# Reading a Nanobody Interface on a PqqD Family Protein

The surface this nanobody covers is a mixed one: a strand edge, a neighboring helix, and the loops beside them. Greasy side chains form a patch in the middle, with acidic and basic residues around it. The target is a bacterial PqqD family protein. Everything here is computed, not measured: a structure prediction model's confidence in the interface stands in for the effect of each change.

Target: MTGTLSLRSTVVAGEGQVSSDIGGEVAILDLKAGTYYGLEGIGARVWELIQQPRRVCEIRDALLEEYEVEPGRCERDLLALFRRMSDEGLVEIRN

Starting binder: QVQLVESGGGSVQAGGSLRLSCAASGNTLDIKYFGWFRQAPGKEREGVAALNTDNGRTYYADSVKGRFTVSLDNAKNTVYLQMNSLKPEDTALYYCAAPIGIMLGRWDSEKGYDYWGQGTQVTVSA

Predicted complex (target, then binder):
């Protein structure tokens, strides 16, 4: 587990999974663990954005432009999601 | 700091109906996803239904499709499970669950849910 995740961190989808985006729903298969994950709505959009390295603040800004969400809540939910994804080995976090 | 409390369980004859409620309290503005699970005696807990409150999408186990309906009352912060055409095999302890934020996982996998209620018993007699 990385020690620090912040708005300045860069996040990118890790290697070793396959994903499919169907109508705004994303299914992720972790090939090493054989585990499925699902994302939809804002979560699916986040997964799309991190197929290339992006700073968390850039992702937040994109979501605020595309969705009607409270900025502080968006930041908190986004950081929590990336923490969980990192714990599951789905993303790389670069500080 | 979310608490989930199920209610509405009870005993009913096969073919009958029950409506379960899951009242959420605490910082409920963060909850965008609810799941219903059940555990019959001697069996593993299984996913029954789920609702994504951001987009209104619902999910159902094959065994309950067409008989169960999940819905939300935003004003009361309460999720419902309407159970129609009940069968003896629907007998179980029913749980409501929610993730802390954005759901990451399958709708029917316990791993994606952080908050859990204590459960409400449903018993369906032949």
């Amino acid at each position: 587990m990385t020690g620090t995740l912040s708005l300045r961190s860069t996040v990118v989808a890790g290697e070793g999974q396959v994903s499919s985006d169907i109508g705004g729903e994303v299914a992720i298969l972790d090939l090493k663990a054989g585990t499925y994950y699902g994302l939809e709505g804002i979560g699916a959009r986040v997964w799309e954005l991190i197929q290339q390295p992006r700073r968390v603040c850039e992702i937040r800004d994109a979501l605020l432009e595309e969705y009607e969400v409270e900025p502080g809540r968006c930041e908190r939910d986004l950081l929590a999601l990336f923490r969980r994804m990192s714990d599951e080995g789905l993303v790389e976090i670069r500080n | 700091q979310v608490q989930l409390v199920e209610s509405g369980g009870g005993s009913v004859q096969a073919g009958g109906s029950l409506r379960l409620s899951c009242a959420a309290s605490g910082n409920t503005l963060d909850i965008k996803y609810f799941g219903w699970f059940r555990q019959a005696p001697g069996k593993e807990r299984e996913g029954v239904a789920a609702l994504n409150t951001d987009n209104g999408r619902t999910y159902y186990a094959d065994s309950v499709k067409g008989r169960f309906t999940v819905s939300l009352d935003n004003a009361k912060n309460t999720v419902y499970l309407q159970m129609n055409s009940l069968k003896p095999e629907d007998t179980a302890l029913y749980y409501c669950a929610a993730p802390i934020g954005i759901m990451l996982g399958r709708w029917d996998s316990e791993k994606g849910y952080d908050y859990w209620g204590q459960g409400t018993q449903v018993t369906v007699s032949a």

Numbering runs sequentially along each chain, not by an antibody scheme. On the target, Tyr37, Leu39, Leu81, Met85 and Leu90 supply the grease, Glu25, Glu40 and Asp77 are acidic, and Arg73 and Arg84 are basic. The binder reaches them with its three variable loops, CDR1 to CDR3. Each round swaps a few binder residues in the reference, the best design so far.

## 1. Positions 33, 103 and 105

What does Y33N/M103F/G105S do? In CDR1, Tyr33 hydrogen-bonds to the target's Glu40. In CDR3, Met103 grazes Gly38 and Leu39, while Gly105 pairs backbone to backbone with Gly38.

Predicted affinity falls, and the reference stays. The model finds no trustworthy placement for the variant, so the contacts cannot say which swap matters; a side chain newly added at 105 may be one strain.

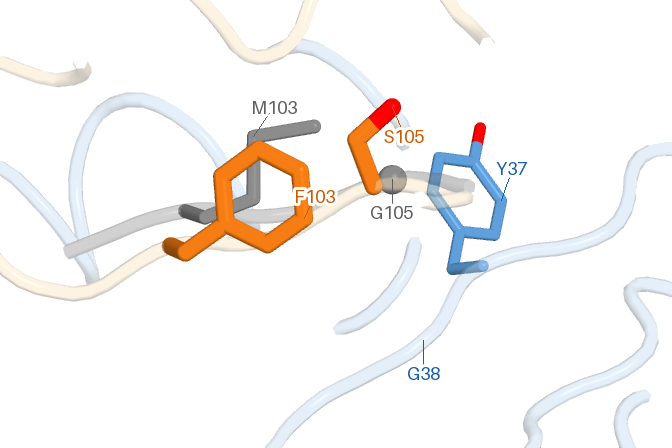
G105S and M103F in close-up, with the old side chains gray, the new ones orange, and the target's Tyr37 and Gly38 blue. Each close-up shows one of several predicted models, with close polar atoms joined by dashes; the description keeps to bonds found in a majority of the models.

## 2. Positions 33, 57 and 102

Can Y33F/R57Y/I102Y hold the same surface? Tyr33 bonds to Glu40, Arg57 in CDR2 forms a salt bridge with the target's Glu25, and Ile102 in CDR3 rests against Asp77 and Leu81.

The trio is predicted to be harmful, and the reference is unchanged. No reliable pose emerges. Tyrosine cannot replace arginine's positive charge opposite Glu25, which probably contributes.

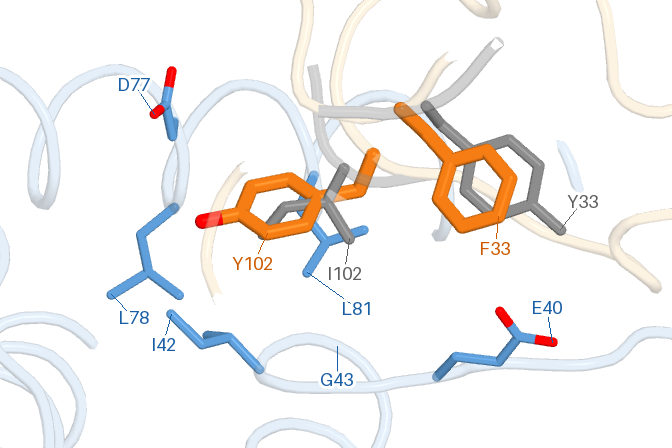
I102Y and Y33F beside the target's Glu40, Ile42, Gly43, Asp77, Leu78 and Leu81.

## 3. Positions 30, 33 and 104

How much depends on the chemistry that D30S/Y33D/L104S replaces? Asp30 in CDR1 pairs with the target's Arg73, Tyr33 bonds to Glu40, and Leu104 in CDR3 sits among Tyr37, Leu39, Arg84, Met85 and Leu90.

Predicted affinity falls; the reference holds. The model cannot place this variant with confidence. Each swap seems a poorer match: a lost charge, an acid near an acid, and a small polar group amid grease.

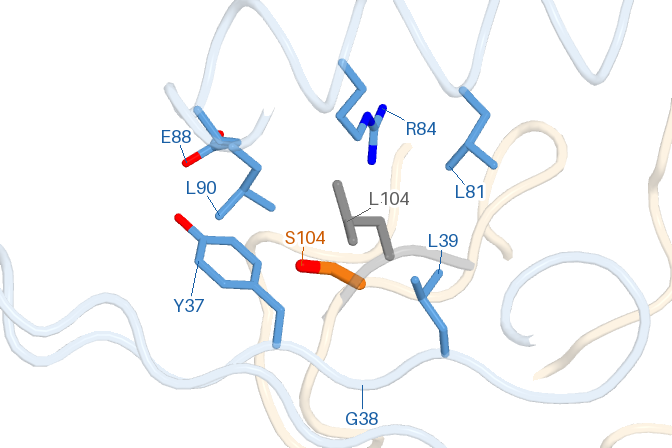
L104S, the variant laid onto the earlier design's pose, near the target's Tyr37, Gly38, Leu39, Leu81, Arg84, Glu88 and Leu90.

## 4. Positions 104 and 106

Do two larger aromatics, L104Y/R106W, suit the center of CDR3? Leu104 fills the greasy patch, and Arg106 lies against the target's Tyr36.

The pair is predicted to be harmful, so neither swap is kept. With the pose uncertain, the contacts offer no explanation, though tyrosine's polar hydroxyl may sit poorly in that patch.

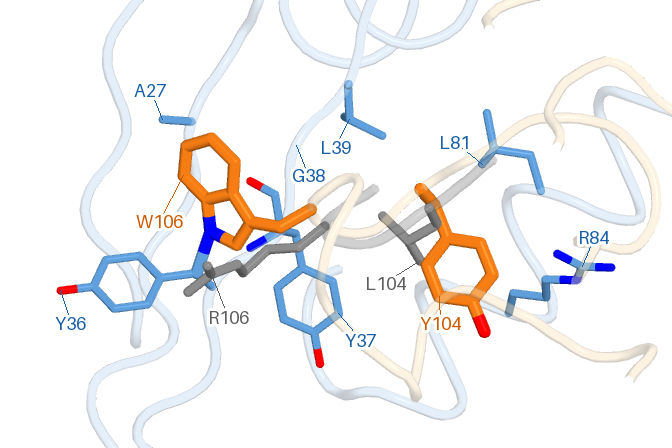
L104Y and R106W near the target's Ala27, Tyr36, Tyr37, Gly38, Leu39, Leu81 and Arg84.

## 5. Positions 30, 33 and 55

What follows from D30N/Y33F/N55Y? Asp30 pairs with Arg73, while Tyr33 and Asn55, the latter in CDR2, both hydrogen-bond to the target's Glu40.

Again predicted affinity falls, and the reference remains. The variant has no dependable pose. A likely cost is polar pairing: asparagine lacks aspartate's charge, and phenylalanine lacks tyrosine's hydroxyl.

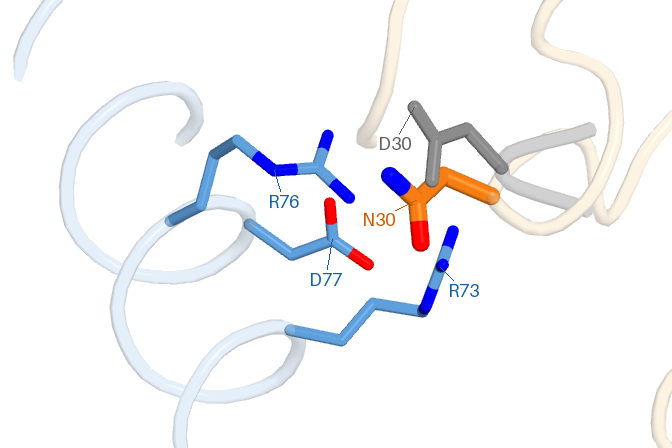
D30N, the variant laid onto the earlier design's pose, near the target's Arg73, Arg76 and Asp77.

## 6. Positions 32 and 54

Does K32R/D54E matter, when neither Lys32 in CDR1 nor Asp54 in CDR2 has a steady contact with the target? Both swaps preserve charge.

Predicted affinity rises, and both swaps enter the reference. Arg32 now forms a salt bridge with the target's Asp77, despite lying near the like-charged Arg73, and Glu54 just reaches Ile42. Elsewhere, the binder's Lys111 gains contact with Tyr37, while Arg57 loses its packing on Glu25. The new salt bridge is a plausible source of the gain, but the swaps came together.

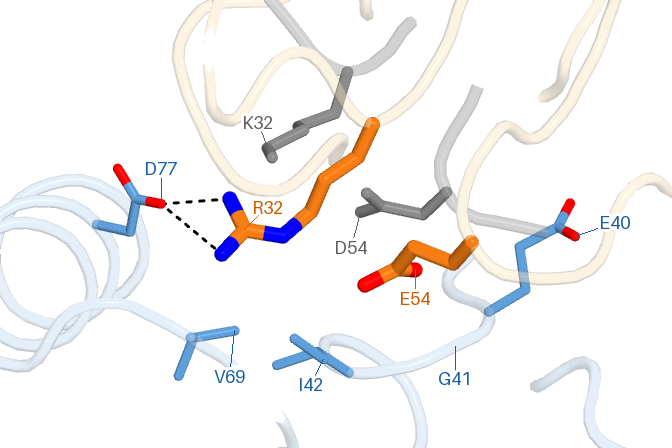
K32R and D54E near the target's Glu40, Gly41, Ile42, Val69 and Asp77.

## 7. Positions 27 and 59

Is N27K/Y59Q a fair trade? Asn27 in CDR1 has no steady contact, whereas Tyr59 in CDR2 hydrogen-bonds to the target's Glu25 and Glu40.

The model says it is harmful, and the reference keeps its residues. Lys27 still finds no partner, and Gln59 only skims the two glutamates. Arg57 gains a salt bridge with Glu40, but Lys111 lets go of Tyr37. Losing the hydrogen bonds at 59 probably hurts.

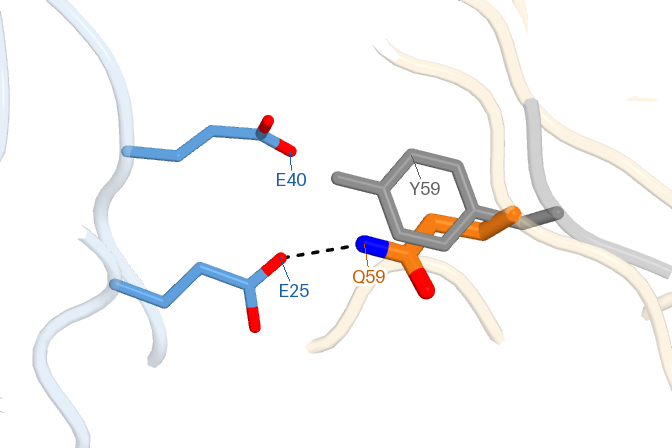
Y59Q beside the target's Glu25 and Glu40.

## 8. Positions 100 and 106

Would CDR3 do better or worse with I100Y/R106F? Ile100 lightly touches the target's Arg84, and Arg106 packs against Tyr36.

Predicted affinity rises, and the pair joins the reference. Tyr100 settles on Ala80; Phe106 spreads over Ala27, Tyr36, Tyr37 and Gly38. Broader aromatic contact likely helps, though the two swaps are not separated.

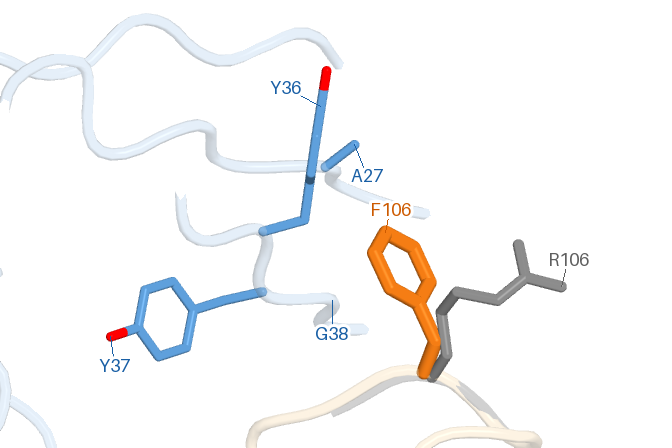
R106F near the target's Ala27, Tyr36, Tyr37 and Gly38.

## 9. Positions 55 and 104

Can the greasy patch take N55D/L104F? Asn55 has no steady contact in the current reference, while Leu104 still covers Tyr37, Leu39, Arg84, Met85 and Leu90.

Predicted affinity falls sharply, and the reference stands. Yet Phe104 keeps all of those contacts and adds Leu81, Ile102 gains the target's Ile42, and Asp55 touches nothing steadily. The contacts do not explain the drop.

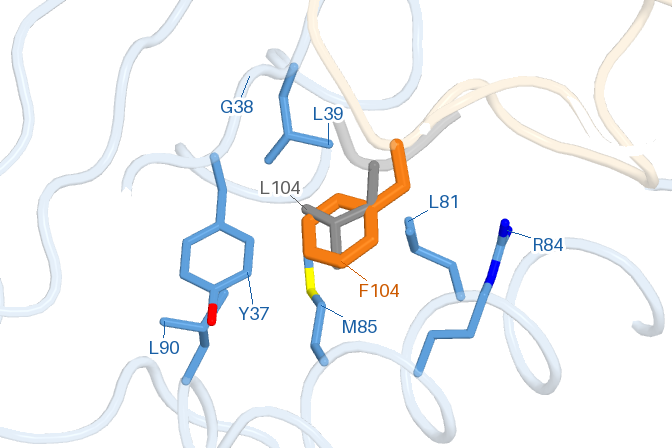
L104F near the target's Tyr37, Gly38, Leu39, Leu81, Arg84, Met85 and Leu90.

## 10. Positions 104 and 105

What if the patch meets a charge and the glycine gains bulk, as in L104R/G105L? Leu104 makes the greasy contacts, and Gly105 makes the backbone pairing with the target's Gly38.

The change is predicted to be very harmful and is dropped. The model loses a confident pose. Arginine's charge is probably a poor match for a greasy patch that also borders the target's Arg84.

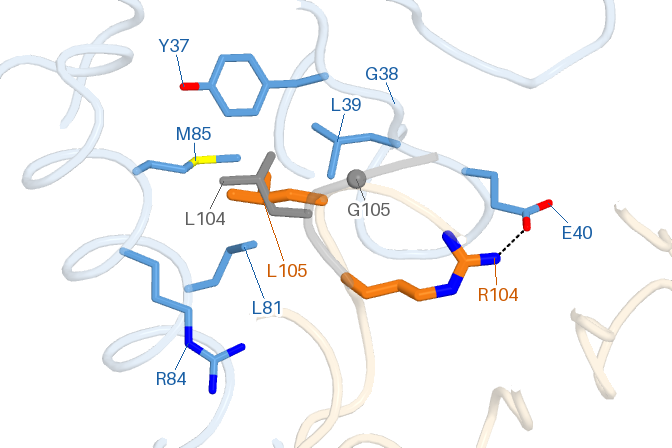
L104R and G105L near the target's Tyr37, Gly38, Leu39, Glu40, Leu81, Arg84 and Met85.

## 11. Positions 29 and 33

How does CDR1 respond to L29G/Y33N? Leu29 brushes the target's Arg73, and Tyr33 both packs on and hydrogen-bonds to Glu40.

Sharply lower affinity is predicted, so the reference is kept. No clear placement survives. Asparagine is smaller and not aromatic, so it may not replace Tyr33's combined contact.

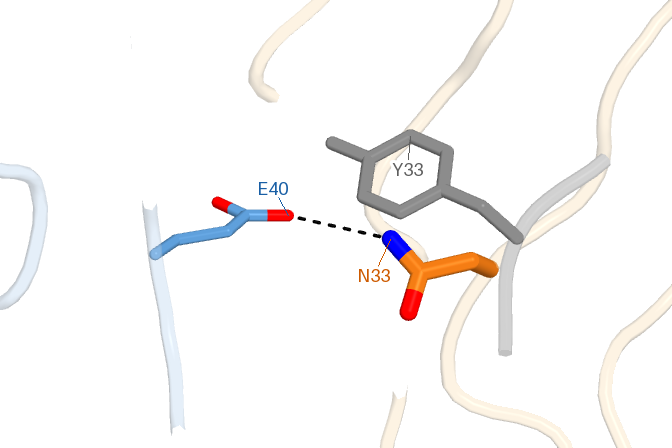
Y33N beside the target's Glu40.

## 12. Positions 32, 105 and 106

Can smaller side chains serve in R32S/G105S/F106V? Arg32 contacts Arg73 and pairs with Asp77, Gly105 pairs with Gly38, and Phe106 covers Ala27, Tyr36, Tyr37 and Gly38.

Predicted affinity falls far, leaving the reference as it was. Ser32 has no steady partner, Ser105 only grazes Tyr37 and Gly38, and Val106 touches little beyond Gly38. Tyr59 also loses its bond to Glu25. The shrunken contact area is a likely cause.

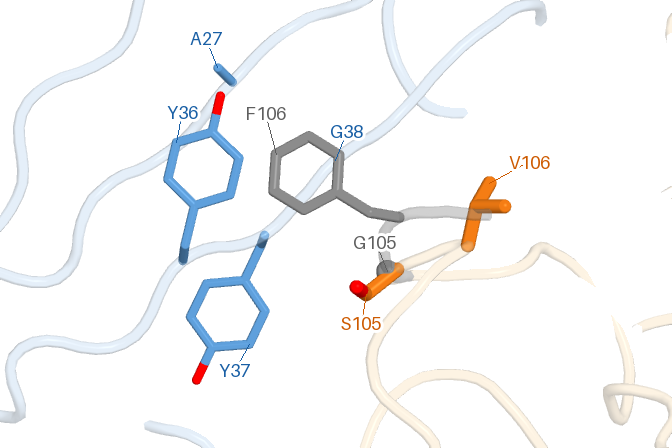
F106V and G105S near the target's Ala27, Tyr36, Tyr37 and Gly38.

## 13. Positions 30 and 105

Does D30G/G105E move a negative charge usefully? Asp30 forms salt bridges with the target's Arg73 and Arg76, and its backbone bonds to Arg73. Gly105 pairs with Gly38.

The swaps are predicted to be severely harmful, and the reference does not move. Glu105 keeps the backbone pairing and gains a salt bridge with Arg84, but Asp114 loses its own there and Leu104 loses its packing on the same arginine. Tyr100 gains a backbone bond to Arg73, while Gly30 barely meets it. Perhaps the new charge contact cannot repay those lost.

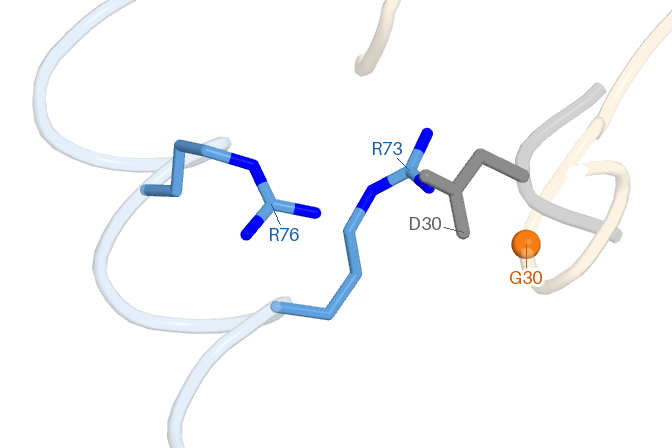
D30G beside the target's Arg73 and Arg76.

## 14. Positions 52, 59 and 104

What becomes of the reference with N52S/Y59H/L104F? Asn52 in CDR2 bonds to Glu40, Tyr59 bonds to Glu25 and Glu40, and Leu104 occupies the greasy patch.

Predicted affinity rises, and all three swaps carry forward. Ser52 merely skims Glu40, and His59 keeps its bond there but not to Glu25. Phe104 adds Leu81 and Glu88 to its predecessor's contacts. Glu54 now packs on Ile42 and hydrogen-bonds to its backbone, and Ile102 reaches Ile42 too, although Asp30 loses Arg76. Wider greasy contact may outweigh the polar losses. L104F accompanied a sharp fall in round 9, so its company or context matters.

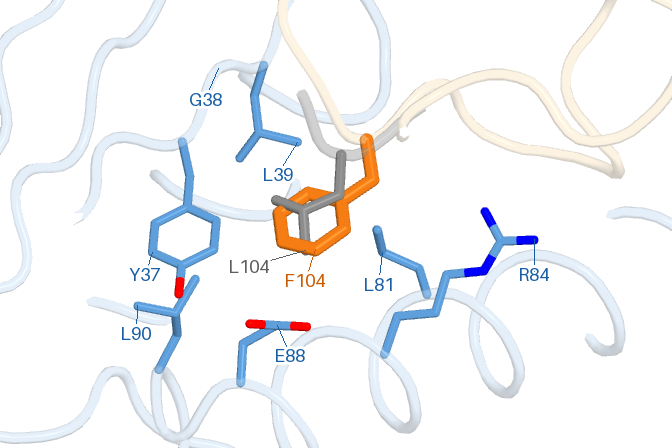
L104F near the target's Tyr37, Gly38, Leu39, Leu81, Arg84, Glu88 and Leu90.

## 15. Positions 105 and 106

Is G105N/F106I close enough to the original chemistry? Gly105 holds the backbone pairing with Gly38, and Phe106 lies across Ala27, Tyr36, Tyr37 and Gly38.

A large fall in affinity is predicted; the reference survives. The pose becomes unreliable. Isoleucine is greasy but not aromatic, so it may cover the tyrosines less well.

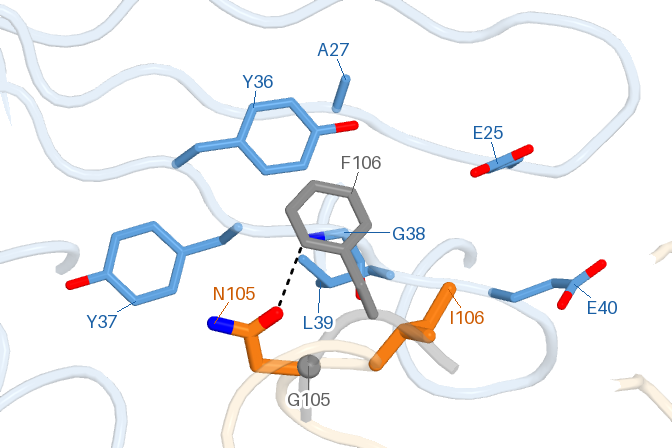
F106I and G105N near the target's Glu25, Ala27, Tyr36, Tyr37, Gly38, Leu39 and Glu40.

## 16. Positions 29 and 104

What does L29I/F104K change? Leu29 lightly touches the target's Arg73, and Phe104 spans the greasy patch from Tyr37 to Leu90.

The pair is predicted to be strongly harmful and goes no further. The binder shifts to a different pose, where Ile29 has no steady contact and Lys104 lies near Arg73, another positive charge. Losing the greasy anchor is the likeliest reason.

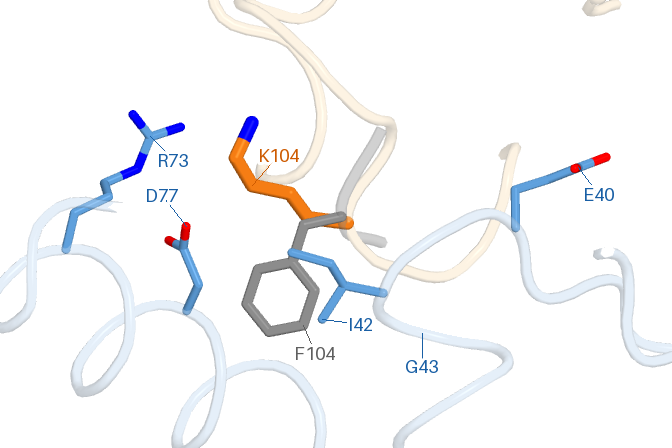
F104K, the old binder laid onto the new pose, near the target's Glu40, Ile42, Gly43, Arg73 and Asp77.

## 17. Positions 33, 52 and 54

Can Y33F/S52N/E54N rebalance the polar contacts? Tyr33 packs on and bonds to Glu40, Ser52 skims that residue, and Glu54 packs on Ile42 and bonds to its backbone.

Predicted affinity drops steeply, so the reference is retained. The pose changes again. Phe33 still packs on Glu40, and Asn52 gains a hydrogen bond to it, but Asn54 has no steady contact. That one gain probably does not cover the bonds lost at 33 and 54.

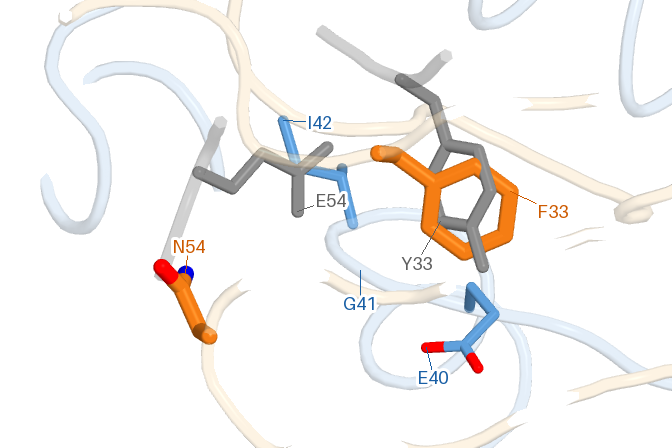
Y33F and E54N near the target's Glu40, Gly41 and Ile42.

## 18. Positions 54 and 103

Would greasier side chains, E54I/M103L, suit this edge? Glu54 makes its packing and hydrogen bond at Ile42, while Met103 just touches Leu39.

The model predicts serious harm, and neither swap stays. It gives no secure pose. Isoleucine cannot make glutamate's side-chain hydrogen bond, a likely part of the loss.

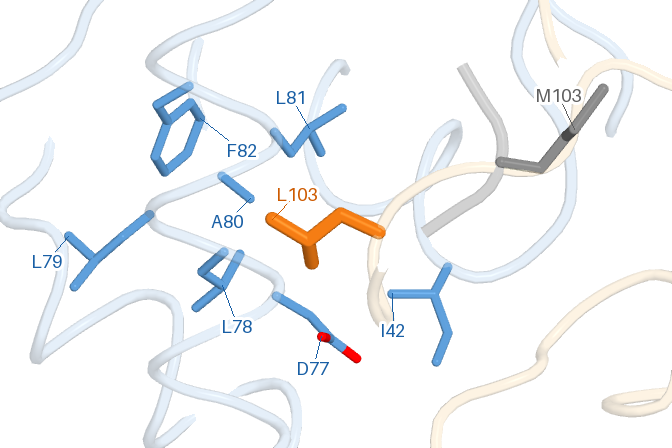
M103L, the variant laid onto the earlier design's pose, near the target's Ile42, Asp77, Leu78, Leu79, Ala80, Leu81 and Phe82.

## 19. Positions 32 and 105

Are R32Y/G105A mild enough to pass? Arg32 now packs on the target's Val69, and Gly105 keeps its backbone pairing with Gly38.

Predicted affinity falls sharply, and the reference stays in place. With no confident pose, the contacts cannot divide the blame; even alanine's small side chain may be unwelcome at 105.

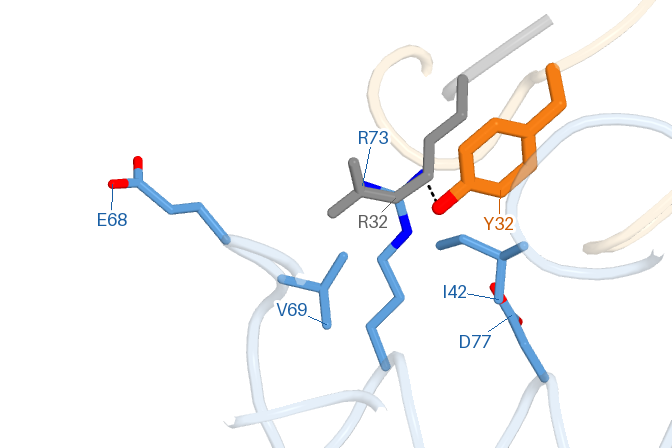
R32Y near the target's Ile42, Glu68, Val69, Arg73 and Asp77.

## What this target wants from a binder

The best design is the reference from round 14, predicted to bind far better than the start. It carries K32R/N52S/D54E/Y59H/I100Y/L104F/R106F.

Final binder: QVQLVESGGGSVQAGGSLRLSCAASGNTLDIRYFGWFRQAPGKEREGVAALSTENGRTHYADSVKGRFTVSLDNAKNTVYLQMNSLKPEDTALYYCAAPYGIMFGFWDSEKGYDYWGQGTQVTVSA

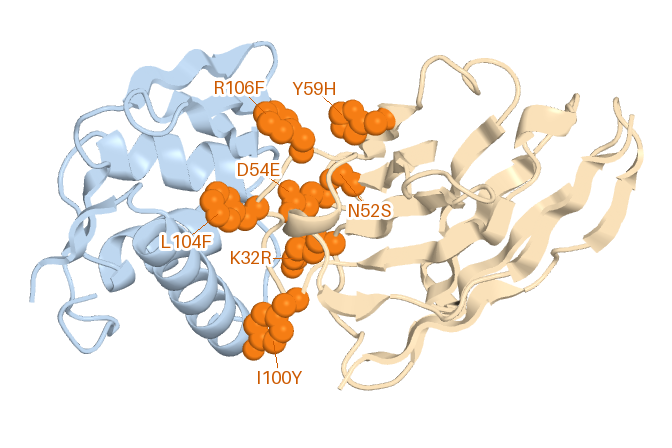
The whole final complex, target pale blue and binder pale orange, with the side chains that differ from the start as orange spheres.

The predictions favor a greasy CDR3 center. Position 104 wants a large hydrophobic side chain: leucine serves, phenylalanine features in the best design, and serine, tyrosine, arginine and lysine all accompany losses. At 106, phenylalanine covers the target's Tyr36 and Tyr37, while tryptophan, valine and isoleucine appear only in losing rounds. Position 105 favors glycine, since every replacement tried there accompanies a fall, and Ile102 usefully meets Ile42 and Leu81.

Around that center, charge and hydrogen bonding matter. Asp30 suits Arg73, Arg57 suits Glu25, and Asp114 suits Arg84. Tyr33 answers Glu40, as can His59. Arg32 and Glu54 belong to the best design, and their later replacements fare badly.

The advice, then, is to avoid polar or charged groups at 104, side chains at 105, and the loss of well-paired charges at the rim. Every round combines swaps, so these are patterns, not isolated effects, and only experiment can show whether any design binds.